# Side-chain changes in an antibody Fv directed at a fungal lectin domain

The target was the ricin B-type lectin domain of probable alpha-galactosidase A from *Aspergillus fumigatus*.

Target sequence: CSTVIPTGIVFNTASGNCLTDENGERVGFEACRGSETQIWQVSELGYLRPLSRTSHCLTGGSQASVQLCTEQKNQQWAYAITGILKNEHTEMCLTEGTGISQCGFERDSQVFGLPSGVDIKP

Starting Fv, numbered sequentially along each chain: VH: QVQLQQSGPRLVRPSQTLSLTCAISGDSLSSRGVRASWIRQSPSRGLEWLGRTSFRPDGKDDYAVSVKSRITVNPDTSRNQFTLQLNSVTPEDTALYYCARDDLFSGIHPIVFYYWGQGTLVTVSS VL: QSALTQPASVSGSPGQSITISCTGTSSDVGSLLLVSWYQQHPDKAPKVLLYEVSNRPSGVSSRFSGSKSGNTASLTISGLQAEDQADYHCSSLSSYNGTVFGGGTKLTVL

Structure prediction before any mutation:
Amino acid sequence: CSTVIPTGIVFNTASGNCLTDENGERVGFEACRGSETQIWQVSELGYLRPLSRTSHCLTGGSQASVQLCTEQKNQQWAYAITGILKNEHTEMCLTEGTGISQCGFERDSQVFGLPSGVDIKP
Amino acid sequence: QVQLQQSGPRLVRPSQTLSLTCAISGDSLSSRGVRASWIRQSPSRGLEWLGRTSFRPDGKDDYAVSVKSRITVNPDTSRNQFTLQLNSVTPEDTALYYCARDDLFSGIHPIVFYYWGQGTLVTVSS
Amino acid sequence: QSALTQPASVSGSPGQSITISCTGTSSDVGSLLLVSWYQQHPDKAPKVLLYEVSNRPSGVSSRFSGSKSGNTASLTISGLQAEDQADYHCSSLSSYNGTVFGGGTKLTVL
């Protein structure tokens, strides 16, 4: 029985900027305002859905985007204890600035905080 | 221990610029990630967030609509300081001014003001 | 006129539980998922008690708890003590004005 889906901001730990659902299929980082475009539901399977468009999922490909949820691996994200969000299909990391890039453990642009209670299972 | 030490004049005349400084100490590892706000408090308006800035060049500055045309918050990373400049002050700017931090290197969440300065009461009067 | 409304004052006796409300009066503050609570004693800076509705930072007594329902967040103080006499402020992010604070609530311990 599912209870409460962890819901809140996704933020870069160095810049303090919030992951933001932008026009079209774009996603980026902006000053935190708490609008529904910056509030994300994070499922235990690693799908991130913005409250502005709950039928849509954060999607990894050649760039990061927000697209209709298909619940395939390109919309599934692993969250490491180091704070990185790695796409299960591309094996690349969510990155402030470029959107998605090869994972690097020392890159400030790839380290994120998630809502309280997030527990993404393998 | 992280501390925020405020300095600046306590009396400012109308139409002048209010300048306050907030110096950060006790946390050298987080100087690059420091993000701070200025918040003021008065009996008529309570606590009022004024603006935020960051030592990082990729940080996003933000200012309250009520003061956006008159305010600048400047980081000085070499001195671990933030300054507030509020131009064209009126007696309605009389308040107790605080600096406060909401970065993760000093706290636990980016919108939570975990460390506060001691406060500076600024009076705007002829 | 803050987007967050708090009662001006509340009172209680030692050992009682009291609740302070914080109500969003504008769509700009949303569902209050990001509400925080601060305690402020006279002549001192505010100190955070709760963030994201109910999370307590390390060092904050479990007598302080938080909840929300609809557009109202609540701070509950159980086992009221004399040192709890202070001002209490709620805050939230706003779509237009960064962080907004409620007007504050003065708690008097009788």

All structures and binding outcomes described here were computed, and none was measured.

## The third loops and their neighbours

Trial 1 combined heavy-chain G107F with light-chain Y96S. The glycine had no stable contact, and the tyrosine grazed target Arg33. The predicted effect was strongly positive, and this variant became the reference for subsequent changes. The phenylalanine packed against target Thr13, which also gained a backbone hydrogen bond with heavy-chain Ile108, while the serine's backbone bonded to target Arg33. Both loops probably sat more securely, although their contributions could not be separated.

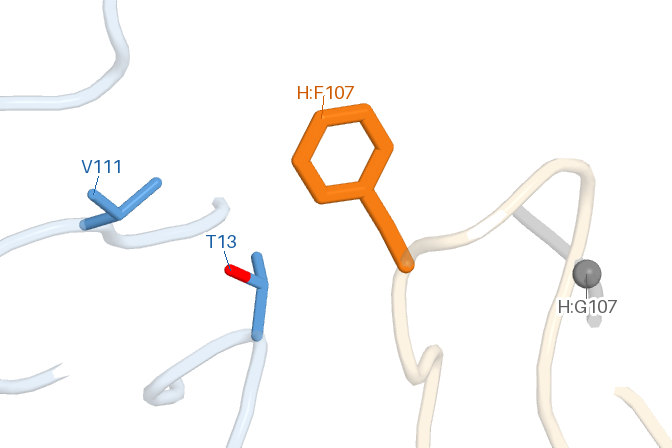
Heavy-chain G107F, with the old binder laid onto the new pose, the old residue gray, the new orange, and target Thr13 and Val111 blue. Only one of the repeated predictions is pictured each time, with dashes for its possible hydrogen bonds; the text counts only contacts that most of the models share.

Trial 2, heavy-chain F105A with light-chain N97E, replaced a phenylalanine without a steady partner and an asparagine that brushed target Arg33. The predicted effect was neutral, and the reference stood. Alanine only skimmed target Thr13 and glutamate target Arg33, suggesting that both positions were peripheral.

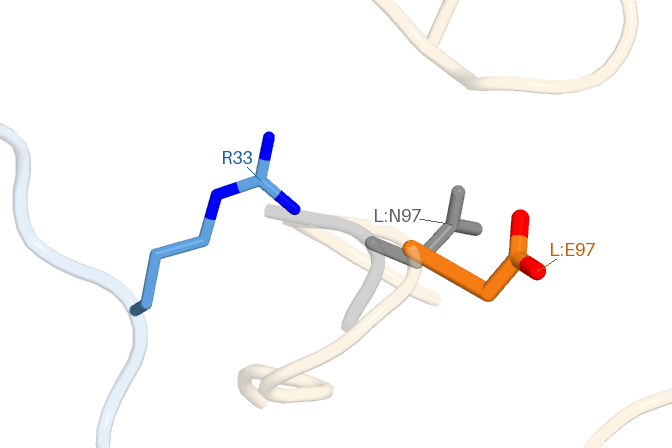
Light-chain N97E beside target Arg33.

Trial 3 paired heavy-chain R56G with light-chain N55K. The arginine had lain against target Ala14 and formed a salt bridge with target Asp108; the asparagine had hydrogen-bonded to target Ser116. A large negative effect was predicted. Glycine held no contact and lysine scarcely reached target Ser116, so the loss of a polar anchor on each chain was the likely cause.

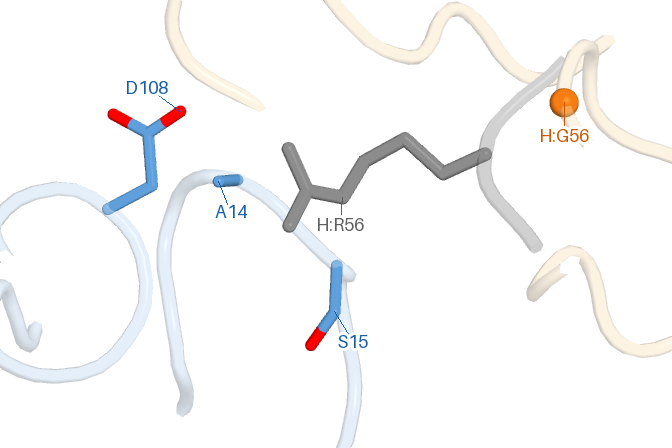
Heavy-chain R56G with target Ala14, Ser15 and Asp108.

In trial 4, heavy-chain H109V and light-chain L93Y replaced a histidine resting on target Phe11 and a leucine against target Ile9, Cys32, Arg33 and Gly34. The predicted effect was slightly negative. Tyrosine kept all the leucine's partners except target Ile9, which valine now touched alongside Phe11, perhaps limiting the cost.

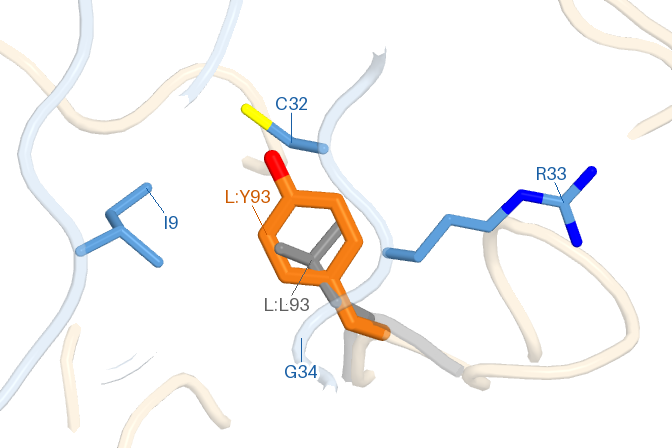
Light-chain L93Y with target Ile9, Cys32, Arg33 and Gly34.

Trial 5 made heavy-chain H109G, at the same contact with target Phe11, and light-chain S94D, where serine shared a backbone hydrogen bond with target Arg33. The effect was predicted to be strongly negative. Both contacts faded and the pose shifted, plausibly because glycine removed packing and loosened the loop, though the aspartate may have contributed.

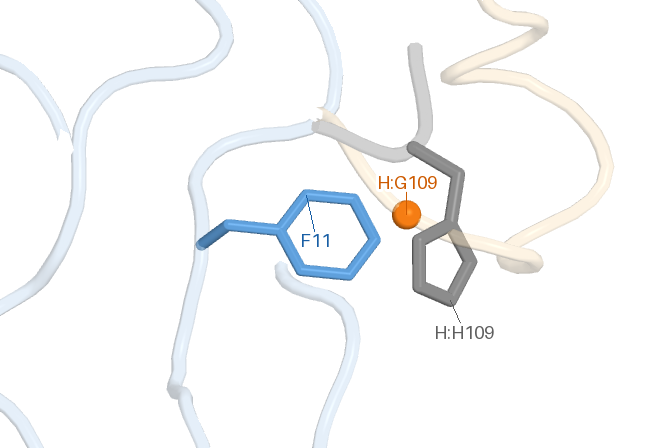
Heavy-chain H109G beside target Phe11.

Trial 6, light-chain S94D/S95Y, altered two serines whose backbones bonded to target Arg33, the second also touching target Ser35. The pair had a large negative predicted effect. Tyrosine lay against both target residues, but neither new residue kept the hydrogen bonds, for which added bulk was apparently a poor substitute.

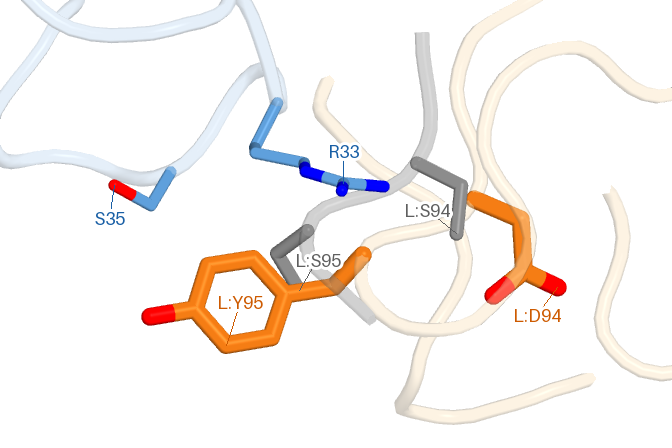
Light-chain S94D/S95Y with target Arg33 and Ser35.

## Around target Gly16 and Cys32

Trial 7 joined heavy-chain D58S, where the aspartate's backbone bonded to target Asn17, with light-chain L93T, at the leucine against target Ile9 and Cys32 to Gly34. The predicted effect was strongly negative. The complex could not be modelled reliably, leaving no contacts to explain the result.

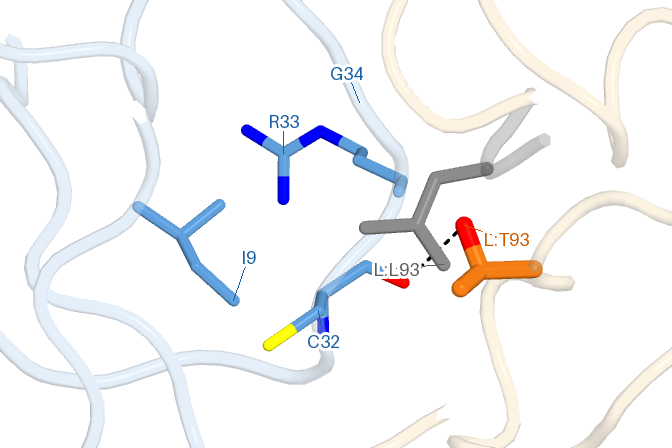
Light-chain L93T with target Ile9, Cys32, Arg33 and Gly34.

Trial 8 introduced heavy-chain R35H/P110I. The arginine had packed against target Gly16 and bonded to its backbone, while the proline touched target Ile9, Phe11 and Cys32. Modelling gave a large negative effect. Histidine bonded to the backbone of target Ser15 and Gly16, and isoleucine met target Phe11, Gly16 and Cys32, but heavy-chain Asp58 and Lys60 lost contacts. The new local fit may have displaced their loop.

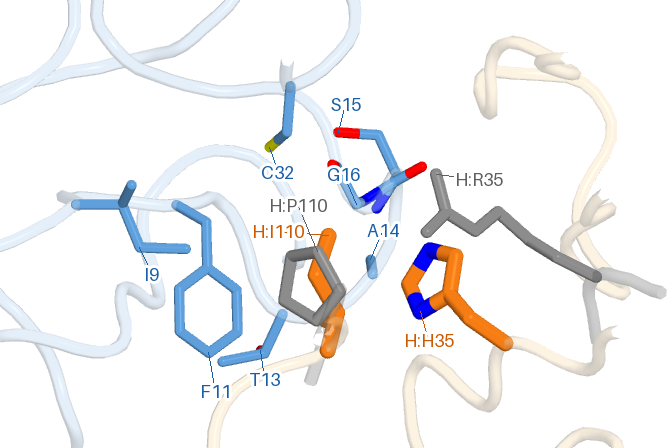
Heavy-chain R35H/P110I with target Ile9, Phe11, Ser15, Gly16 and Cys32.

Trial 9 combined heavy-chain D61V, at an aspartate grazing target Ala31, with light-chain L93Y, again replacing the leucine on target Ile9 and Cys32 to Gly34. The predicted effect was strongly negative, and no dependable pose emerged. Since trial 4 carried the same tyrosine at little cost, suspicion fell on the valine or the combination.

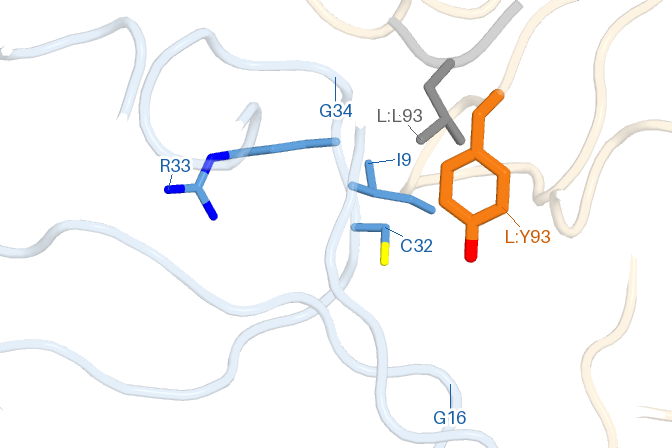
Light-chain L93Y with target Ile9, Gly16 and Cys32 to Gly34.

Trial 10, heavy-chain R35L/H109P, replaced the arginine bonded to target Gly16 and the histidine on target Phe11. A slight positive effect was predicted, and both changes entered the reference. Leucine and proline preserved the respective packing contacts, and heavy-chain Leu104 gained target Phe11 and Thr13. Nonpolar packing, perhaps aided by a stiffer loop, seemed to offset the lost hydrogen bonds.

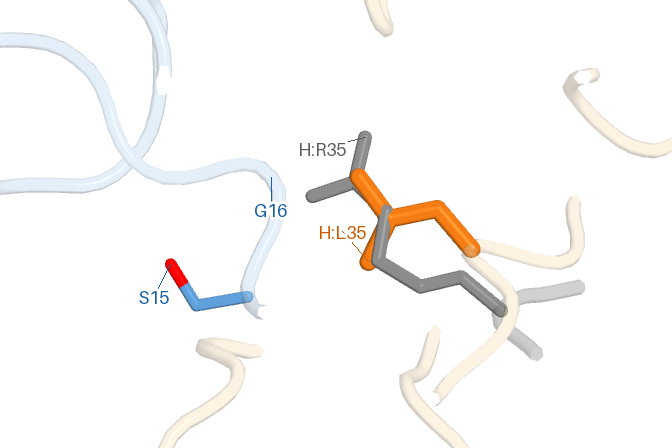
Heavy-chain R35L with target Ser15 and Gly16.

## The flanking contacts

Trial 11 made heavy-chain R56G, at the arginine contacting target Ala14 and Asp108, and light-chain S31G, at a serine with no regular partner. The predicted effect was mildly negative. The salt bridge disappeared, and the glycines merely brushed target Ala14 and Gly34, respectively. The bridge thus appeared helpful but dispensable; the larger penalty in trial 3 may have reflected light-chain N55K or the earlier reference.

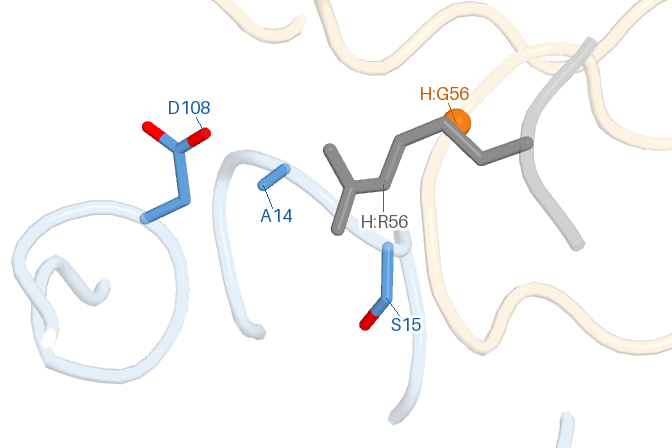
Heavy-chain R56G with target Ala14, Ser15 and Asp108.

Trial 12 paired heavy-chain F105A, still without a contact, with light-chain S94D, whose serine now only grazed target Arg33. The prediction was neutral, and neither change was kept. Contacts at both positions stayed as they were, suggesting that aspartate was tolerated when there was no backbone bond to lose.

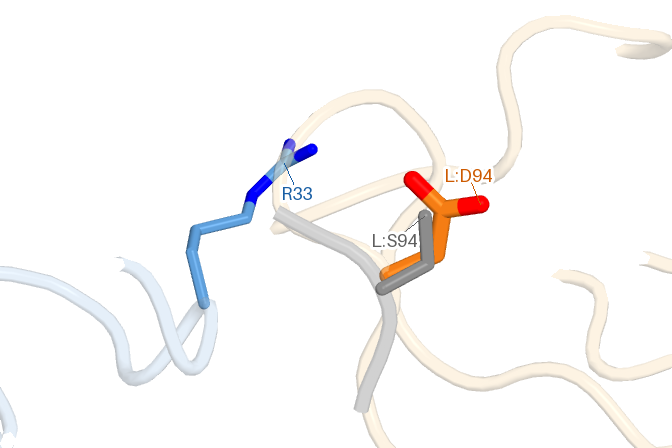
Light-chain S94D beside target Arg33.

In trial 13, heavy-chain K60L replaced a lysine along target Asn17, Glu30 and Ala31, and light-chain L34F a leucine on target Ile9 and Ile39. The predicted effect was negative. Both retained their partners, and phenylalanine added target Gly8 and Gly34. Crowding by the ring, or the loss of positive charge near target Glu30, might account for the decline.

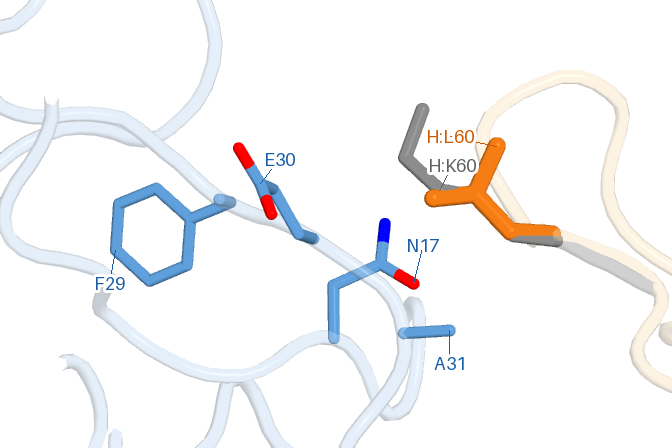
Heavy-chain K60L with target Asn17, Phe29, Glu30 and Ala31.

Trial 14, light-chain L34V/S94K, changed the leucine on target Ile9 and Ile39 and the serine near target Arg33. A strongly negative effect was predicted. Valine hardly reached either isoleucine, while the backbones of the lysine and light-chain Ser95 bonded to target Gly34. Weaker hydrophobic packing and a repositioned loop were both plausible causes.

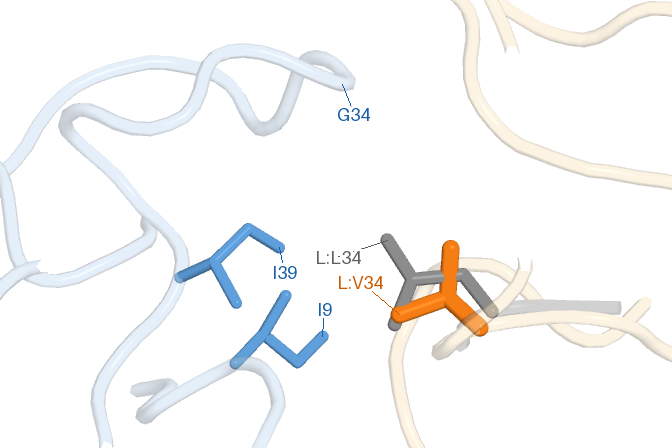
Light-chain L34V with target Ile9, Gly34 and Ile39.

## Along CDR-H3 and CDR-L3

Trial 15 combined heavy-chain D103N, at an aspartate lacking stable target contact, with light-chain S94V, at the serine skimming target Arg33. The predicted effect was negligible, so the reference remained. Neither replacement engaged the target further, and contacts gained and lost elsewhere apparently balanced.

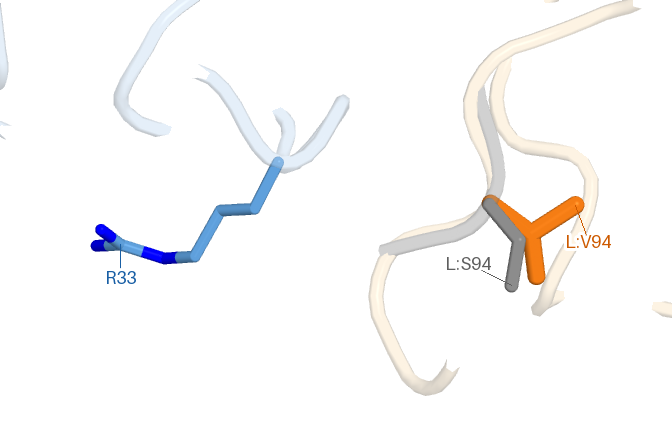
Light-chain S94V beside target Arg33.

Trial 16 made heavy-chain F107N/P109G. The phenylalanine had lain against target Thr13, Gly83, Val111 and Phe112, and the proline against target Phe11. Together they had a large negative predicted effect. Only glancing contacts remained at both positions, and light-chain Leu34 lost its packing. A small polar side chain and a flexible glycine probably covered this largely nonpolar surface poorly.

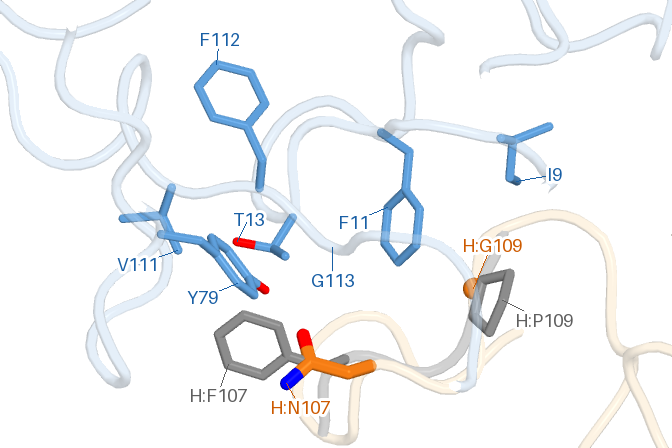
Heavy-chain F107N/P109G with target Phe11, Thr13, Val111, Phe112 and Gly113.

Trial 17 took the same ring from that patch through heavy-chain F107G, alongside light-chain N97E at an asparagine now without steady contact. The predicted effect was slightly negative. Glycine brushed target Phe11 and glutamate target Arg33. The ring appeared useful, but comparison with trial 16 suggested that heavy-chain Pro109 cushioned its loss, or that asparagine suited the patch worse than glycine.

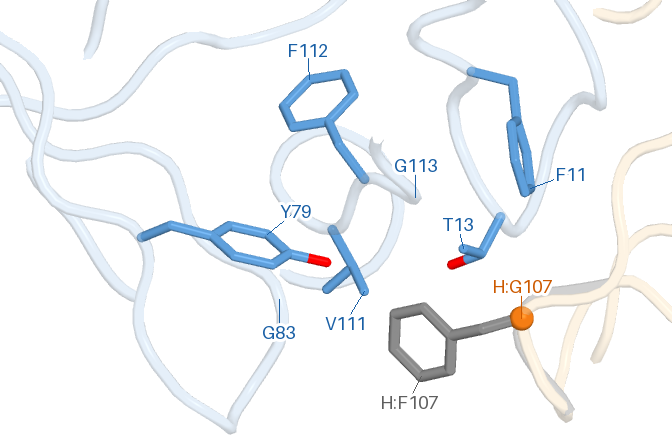
Heavy-chain F107G with target Phe11, Thr13, Gly83, Val111 and Phe112.

Trial 18 paired heavy-chain I111N, at an isoleucine grazing target Cys32, with light-chain N97E at the unengaged asparagine. The effect was predicted to be slightly positive, and both changes were retained. The new asparagine had no stable contact and glutamate only skimmed target Arg33. However, heavy-chain Pro110 regained target Cys32, and light-chain Ser94 and Ser95 gained backbone bonds to target Arg33, suggesting an indirect benefit through loop placement.

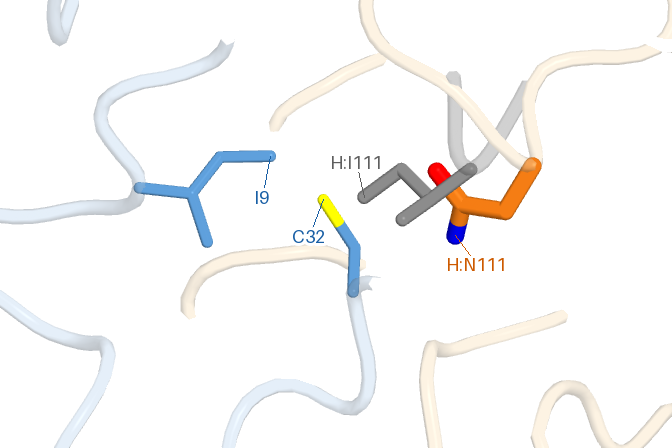
Heavy-chain I111N with target Ile9 and Cys32.

## The interface as a whole

The trial 18 variant ranked best overall, with predicted binding far better than that of the starting Fv. It carried heavy-chain R35L/G107F/H109P/I111N and light-chain Y96S/N97E.

Final sequence: VH: QVQLQQSGPRLVRPSQTLSLTCAISGDSLSSRGVLASWIRQSPSRGLEWLGRTSFRPDGKDDYAVSVKSRITVNPDTSRNQFTLQLNSVTPEDTALYYCARDDLFSFIPPNVFYYWGQGTLVTVSS VL: QSALTQPASVSGSPGQSITISCTGTSSDVGSLLLVSWYQQHPDKAPKVLLYEVSNRPSGVSSRFSGSKSGNTASLTISGLQAEDQADYHCSSLSSSEGTVFGGGTKLTVL

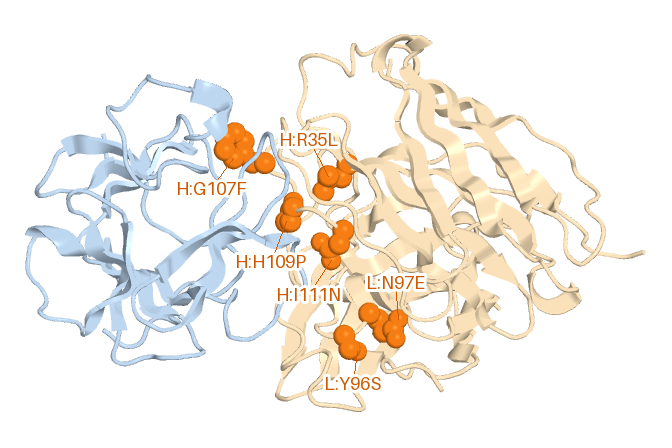
The final complex, with the target pale blue, the binder pale orange and side chains differing from the start as orange spheres.

Because changes came in pairs, preferences at single positions remained inferences. The predictions favored nonpolar cover over target Phe11, Thr13, Val111 and Phe112, supplied by heavy-chain Leu104, Phe107, Pro109 and Pro110. Leucine suited heavy-chain position 35 against target Gly16, light-chain position 34 against target Ile9, and light-chain position 93 against target Cys32 to Gly34. Around target Arg33, they favored small serines at light-chain positions 94 to 96, bonding through their backbones, with a salt bridge from heavy-chain Asp62. They also favored retaining the polar flanks: heavy-chain Arg56, Asp58 and Lys60, facing target Asp108, Asn17 and Glu30, and light-chain Asn55, facing target Ser116.

The predictions disfavored variants with glycine at heavy-chain position 109, a shorter or bulkier residue at light-chain position 34, or disrupted backbone bonds to target Arg33. Pairs that replaced heavy-chain Asp58, Asp61 or Pro110 also fared poorly, whereas heavy-chain positions 103 and 105 tolerated the changes tried.